Researcher: The target is a bacterial universal stress protein: MWGNVLVATDGSERSAKAVERALEIAEKEGAKVTLMAVAYYARDDLEEMPFNIQGKLEAQAQKALTEAKALFDAKGIAVKTVLETGLVPANNIIRRAEEDKHDLIIMGSTGITGLKRFLLGSTASKVVAHAPCSVAVIR

The starting minibinder is: QNPFARPGSRRRRARYRLRNPAGRSVDLNAIVTTYLDGETIIVFEPPKEPLEEPDEDFAGEPSLLELLSAEEIPQ

Predicted structure:
Amino acid sequence: MWGNVLVATDGSERSAKAVERALEIAEKEGAKVTLMAVAYYARDDLEEMPFNIQGKLEAQAQKALTEAKALFDAKGIAVKTVLETGLVPANNIIRRAEEDKHDLIIMGSTGITGLKRFLLGSTASKVVAHAPCSVAVIR
Amino acid sequence: QNPFARPGSRRRRARYRLRNPAGRSVDLNAIVTTYLDGETIIVFEPPKEPLEEPDEDFAGEPSLLELLSAEEIPQ
């Protein structure tokens, strides 16, 4: 039922599962998929750190996109990739969903697992609470 | 229809209460899919009223580290 899916990936095991689920929707239902990664903006580290810490954060985000895209490429399925930087990655994700009219966001969760109660990670928390569309969280 | 369905997966409706550290909360409907290996996908519907809009502090800096606790509640 979803035709325009946004996947937030950071290269983690949970986000890799989010990518796999999006691939399944693209295969089963022909959904359009956009893979998105947001590099944290490293404001406080620039003064005292070795050069190019921001470049390392962006390279990590790009690597996550490349690995995720490889899964789609292996199946011959076209996918759009988006790399952004942000102080609050959830805001980038929410804005993208609104601008491109995504009808589903898929993301992994890093929260603590319990029988009836868990914590959403900070990015997932903001996205679930503010997204303009349904949000699938992989636990 | 459930696009996350696989052989052996189970689907159910649920409600979740999401609570911020300030004690404000929103209740959301969700569809939960559980697979044979224990992996779970929770699909939250968007809130009718967002818990709160994304914050910016005095210097235009975003509010950090707001975690939501999610608790399944009776329907």

Modeller: All structures and binding changes here are computer predictions, with nothing measured at the bench.

Researcher: What does p.Pro50Leu do? This binder loop proline only grazes target Ala129 and His130.

Modeller: It is predicted to be tolerated. Leucine finds no lasting contact, so its extra hydrophobic surface probably goes unused. The starting sequence remains the working design.

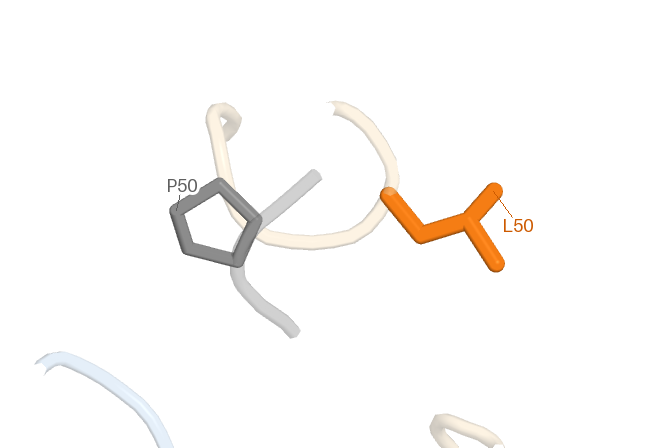
The p.Pro50Leu site with the old binder overlaid on the new pose; in close-ups, old side chains are gray, new ones orange and any nearby target residues blue. These views use one predicted model apiece and draw its polar contacts as dashes; the text counts only contacts that most of the models share.

Researcher: And p.Thr40Gln, in the binder's third strand? Threonine pairs with target Arg139 through the backbone.

Modeller: That brings a predicted gain and becomes the working design. Glutamine keeps the backbone hydrogen bond and also packs against Arg139, plausibly thanks to its longer reach. The pose shifts too, bringing binder Pro62 onto target Leu119, so the benefit may not be purely local.

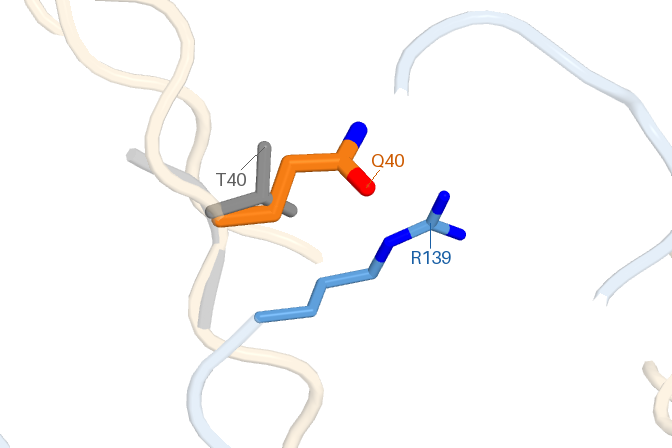
The p.Thr40Gln replacement beside target Arg139.

Researcher: In the fourth strand, Leu64 rests against target Arg117. What about p.Leu64Glu?

Modeller: Predicted binding is essentially unchanged, and the working design keeps leucine. Glutamate forms a salt bridge with Arg117, apparently an even trade for the packing.

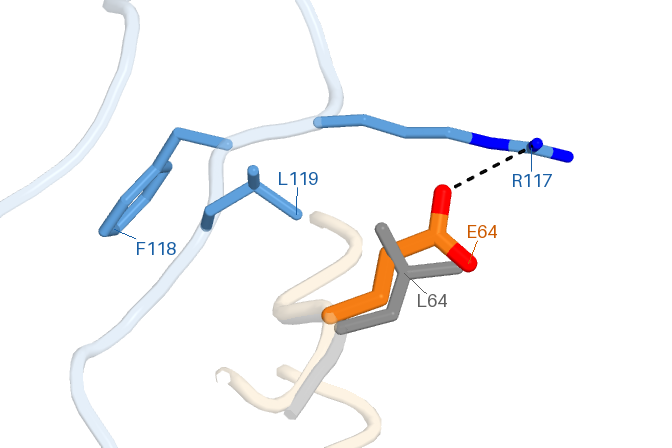
The p.Leu64Glu replacement with target Arg117, Phe118 and Leu119.

Researcher: How does p.Glu61Leu fare? The loop glutamate just brushes target Ser122.

Modeller: It is predicted to be damaging and is set aside. Leucine has no stable partner, and the pose moves, breaking the backbone bond between binder Ser63 and target Leu120. That rearrangement may matter more than the faint original contact.

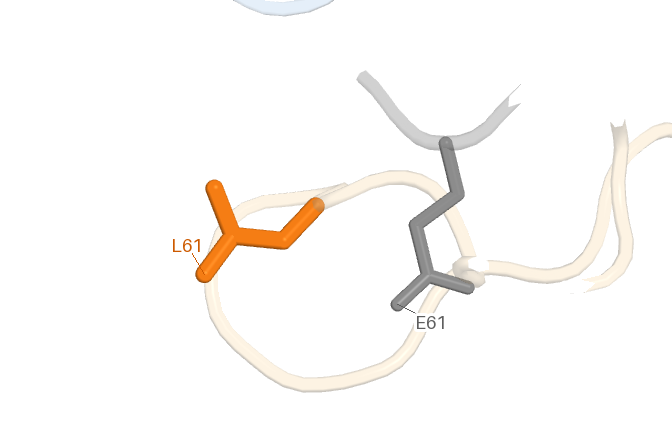
The p.Glu61Leu site, with the old binder overlaid on the new pose.

Researcher: Suppose those last two join others in p.Ile41Val/p.Asp55Pro/p.Glu61Leu/p.Leu64Glu. Ile41, in the third strand, packs against target Arg21 and Ile138, while loop residue Asp55 has no regular contact.

Modeller: The combination is predicted to be advantageous, making it the new working design. Val41 keeps both partners, Pro55 has none, Leu61 skims target Ser122, and Glu64 bridges to target Arg117. Elsewhere, binder Glu53 gains a salt bridge with target Lys126, and binder Leu65 packs on target Leu120. Proline might stiffen the loop, but no single replacement can take the credit.

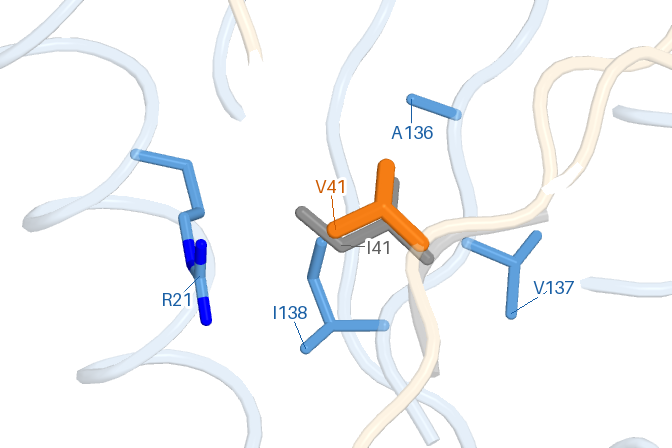
The p.Ile41Val replacement with target Arg21, Ala136, Val137 and Ile138.

Researcher: Next is p.Phe4Leu/p.Arg6Leu/p.Glu66Asp/p.Leu67Tyr. In the opening loop, Phe4 packs on target Trp2, Arg21 and Ile25, and Arg6 bridges to target Glu24, near the like-charged Arg21. In the fourth strand, Glu66 bridges to target Arg117, and Leu67 pairs with target Lys116.

Modeller: The predicted loss is large, so the set is dropped. In a shifted pose, Leu4 retains only target Ile25, and Leu6 lies against target Lys28. Asp66 loses its salt bridge, and Tyr67 moves to target Leu119 and Gly121. Disturbing both ends of the interface probably contributes.

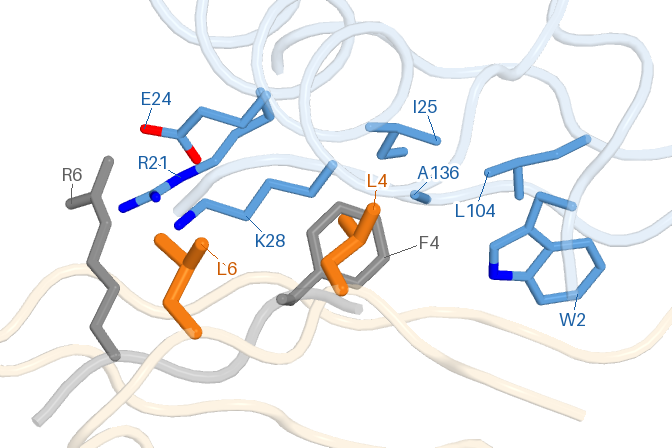
The p.Phe4Leu/p.Arg6Leu replacements near target Trp2, Arg21, Glu24, Ile25 and Lys28.

Researcher: What of p.Glu64Ile, where glutamate bridges to target Arg117?

Modeller: A loss is predicted, and glutamate stays. Isoleucine makes no consistent contact, and neighbouring Ser63 loses its backbone bond to target Leu120. Leucine and glutamate both engaged Arg117, so the trouble may be isoleucine's branched shape rather than just the missing charge.

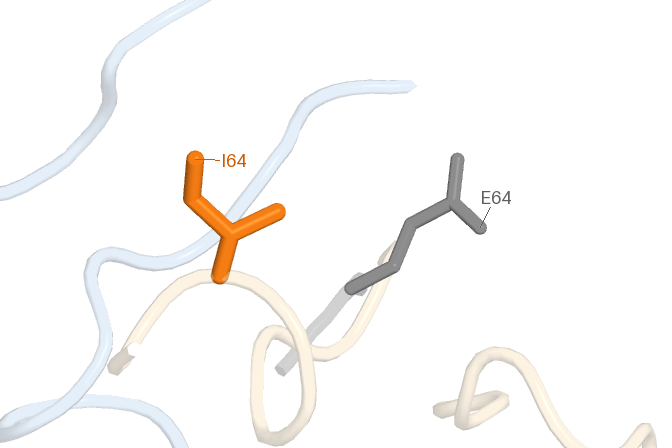
The p.Glu64Ile site, with the old binder overlaid on the new pose.

Researcher: Consider p.Gln40Glu/p.Glu53Lys/p.Ser63Pro/p.Leu65Tyr. Gln40 now also hydrogen-bonds to target Arg139 through its side chain, and loop residue Glu53 bridges to target Lys126. In the fourth strand, Ser63 bonds to target Leu120 and Ser125, while Leu65 pairs with target Phe118.

Modeller: Together they are predicted to be damaging, and none is kept. Glu40 gains a salt bridge with Arg139, but Lys53 loses the one with Lys126. Pro63, lacking an amide hydrogen, no longer pairs with Leu120, and Tyr65 leaves Phe118 for target Leu119, Leu120 and Ser125. Disrupted strand pairing is a plausible cause, though not an isolated one.

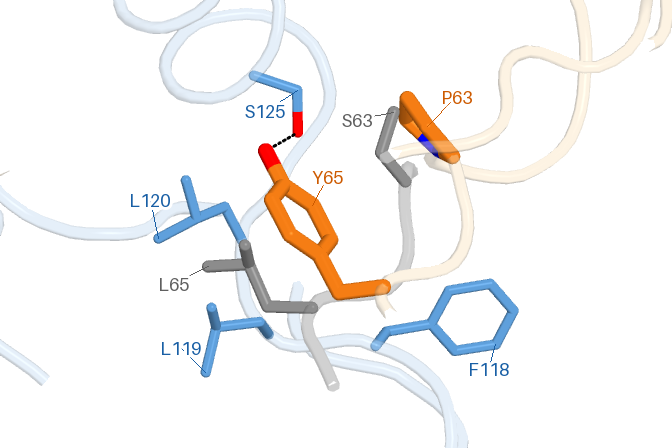
The p.Ser63Pro/p.Leu65Tyr replacements with target Phe118, Leu119, Leu120 and Ser125.

Researcher: And p.Leu51Ile? This loop leucine packs on target Ala129 and makes a backbone hydrogen bond to target His130.

Modeller: The prediction hardly moves, and leucine stays. Isoleucine only grazes both residues, suggesting those contacts contribute little.

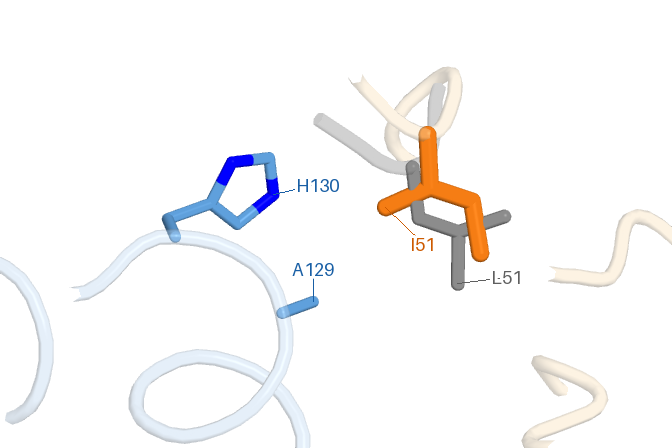
The p.Leu51Ile replacement beside target Ala129 and His130.

Researcher: Leu61 skims target Ser122. What happens with p.Leu61His?

Modeller: Histidine is predicted to be tolerated, though it is not adopted. It touches Ser122 just as lightly, so this position seems to offer little direct grip.

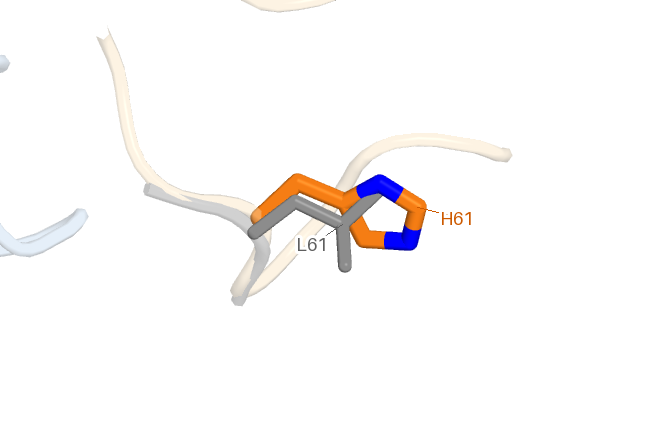
The p.Leu61His site, with no target residue near enough to draw.

Researcher: What about p.Phe4Ile, at the ring lying against target Trp2, Arg21 and Ile25?

Modeller: This gives a predicted loss, so phenylalanine remains. Isoleucine keeps Ile25 and picks up target Glu24 and Lys28, but gives up Trp2 and Arg21, as leucine did. A broad aromatic ring probably spans this patch better.

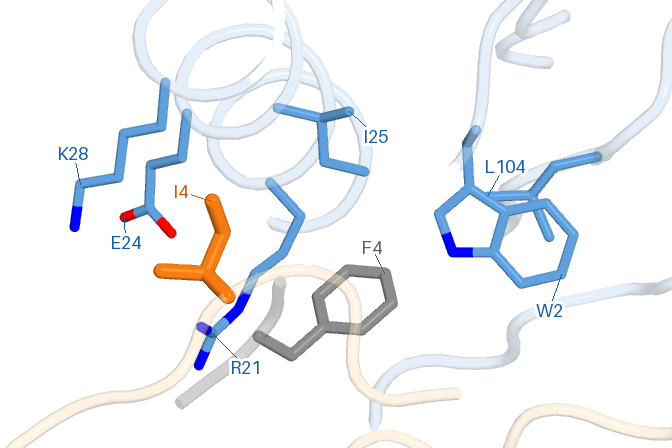
The p.Phe4Ile replacement near target Trp2, Arg21, Glu24, Ile25 and Lys28.

Researcher: Then p.Pro3Val/p.Arg6Asp/p.Gly60Asn/p.Ser63Leu? Pro3 packs on target Trp2, Arg6 bridges to target Glu24, loop residue Gly60 brushes target Ser122, and Ser63 bonds to target Leu120 and Ser125.

Modeller: These are predicted to be damaging and are left behind. Val3 moves to target Ile25, Lys28 and Glu29, and Asp6 loses the salt bridge. Asn60 adds a backbone bond to Ser122, while Leu63 keeps both partners. The displaced opening loop may be responsible, but the effects cannot be separated.

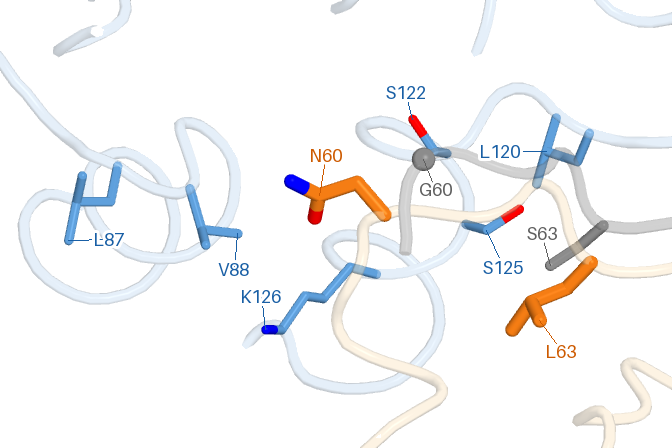
The p.Gly60Asn/p.Ser63Leu replacements near target Leu120, Ser122, Ser125 and Lys126.

Researcher: Pro50 now has no persistent contact. How does p.Pro50Arg do?

Modeller: It is neutral in the predictions, and proline stays. Like leucine, arginine finds no steady partner, consistent with a position outside the binding surface.

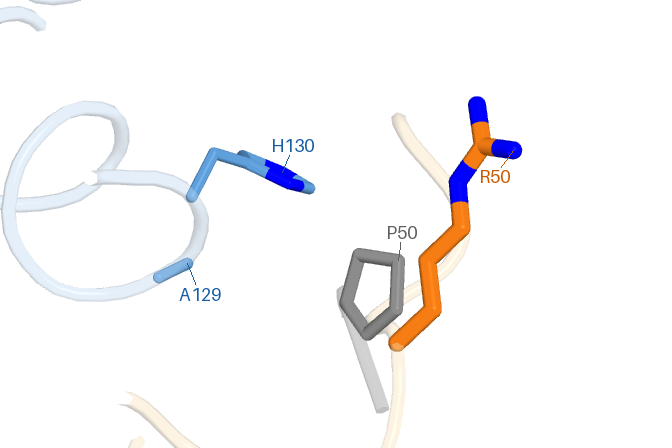
The p.Pro50Arg replacement near target Ala129 and His130.

Researcher: Take p.Asn2His/p.Leu36Pro/p.Gln40Thr/p.Leu67Asp. Loop residues Asn2 and Leu36 have no regular contacts, Gln40 bonds to target Arg139, and Leu67 both pairs with and packs on target Lys116.

Modeller: The result is a predicted loss, and the working design stands. His2 and Pro36 gain no partners. Thr40 still pairs with and packs on Arg139 but lacks the side-chain hydrogen bond, while Asp67 keeps only its backbone pairing. The reversal at position 40 fits glutamine's earlier advantage, although the other replacements may contribute.

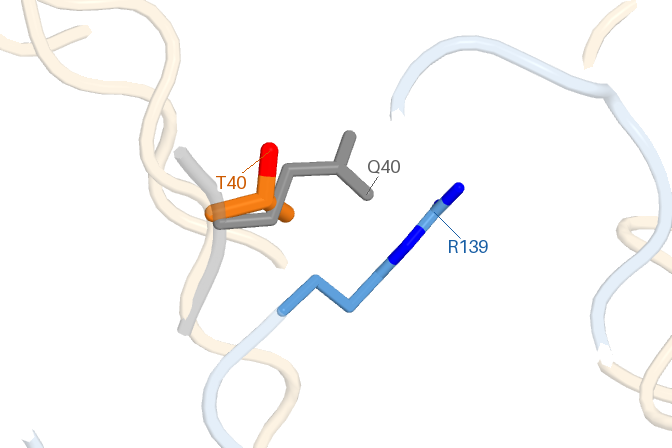
The p.Gln40Thr replacement beside target Arg139.

Researcher: And p.Glu66Trp? The glutamate both packs against and bridges to target Arg117.

Modeller: Tryptophan is predicted to be tolerated, without displacing the working design. It still packs on Arg117, and an aromatic face against arginine may make up for the salt bridge.

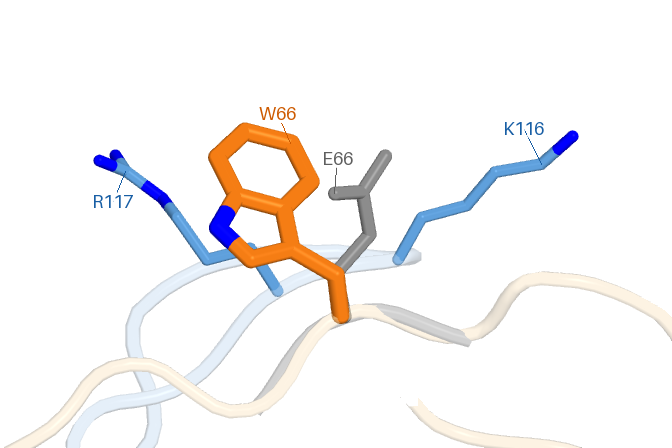
The p.Glu66Trp replacement with target Lys116 and Arg117.

Researcher: What about p.Arg6Gln/p.Tyr35Asp/p.Phe44Leu/p.Leu65Gly? Arg6 bridges to target Glu24, and second-strand Tyr35 packs on and hydrogen-bonds to target Arg21. Third-strand Phe44 covers target Val128 and Val137, and Leu65 covers target Phe118 and Leu120.

Modeller: They are predicted to be severely damaging and are discarded. Gln6 loses contact, Leu44 no longer reaches Val137, and Gly65 offers only a backbone bond, now to Leu120. Asp35 bridges to Arg21, but the pose shifts and binder Glu39 loses its bridges to target Lys17 and Arg21. Reduced hydrophobic packing probably shares the blame.

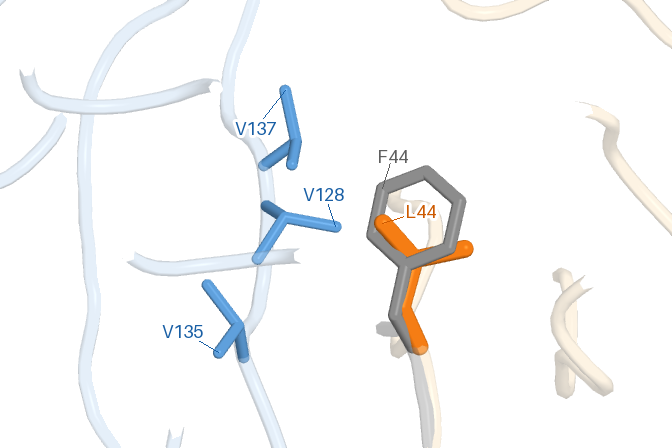
The p.Phe44Leu replacement with target Val128, Val135 and Val137.

Researcher: Which design is best overall?

Modeller: The one carrying p.Thr40Gln/p.Ile41Val/p.Asp55Pro/p.Glu61Leu/p.Leu64Glu, with a large predicted gain over the start and a confidently modelled interface: QNPFARPGSRRRRARYRLRNPAGRSVDLNAIVTTYLDGEQVIVFEPPKEPLEEPPEDFAGLPSELELLSAEEIPQ

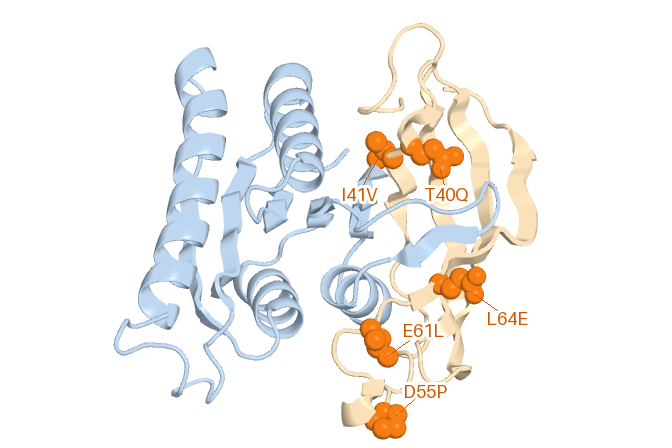
The final complex, with the target pale blue, the binder pale orange and side chains that differ from the start as orange spheres.

Researcher: What does this target want from a binder?

Modeller: The predictions favor backbone pairing along two stretches: binder positions 40 to 44 with target Val135 to Arg139, and binder positions 63 to 67 with target Lys116 to Leu120. Glutamine suits position 40, and an aromatic ring suits position 4. Hydrophobic side chains like Phe44 and Leu65 and acidic ones like Glu39 and Glu53 appear useful, though none is varied alone. Positions 64 and 66 seem to want contact with target Arg117, through either charge or packing. Positions 50 and 51 are forgiving, while the effect of position 61 depends on context.

The predictions argue against isoleucine at 4 or 64. With less certainty, they also disfavor proline or glycine in the fourth strand, and removing the salt bridge between binder Arg6 and target Glu24.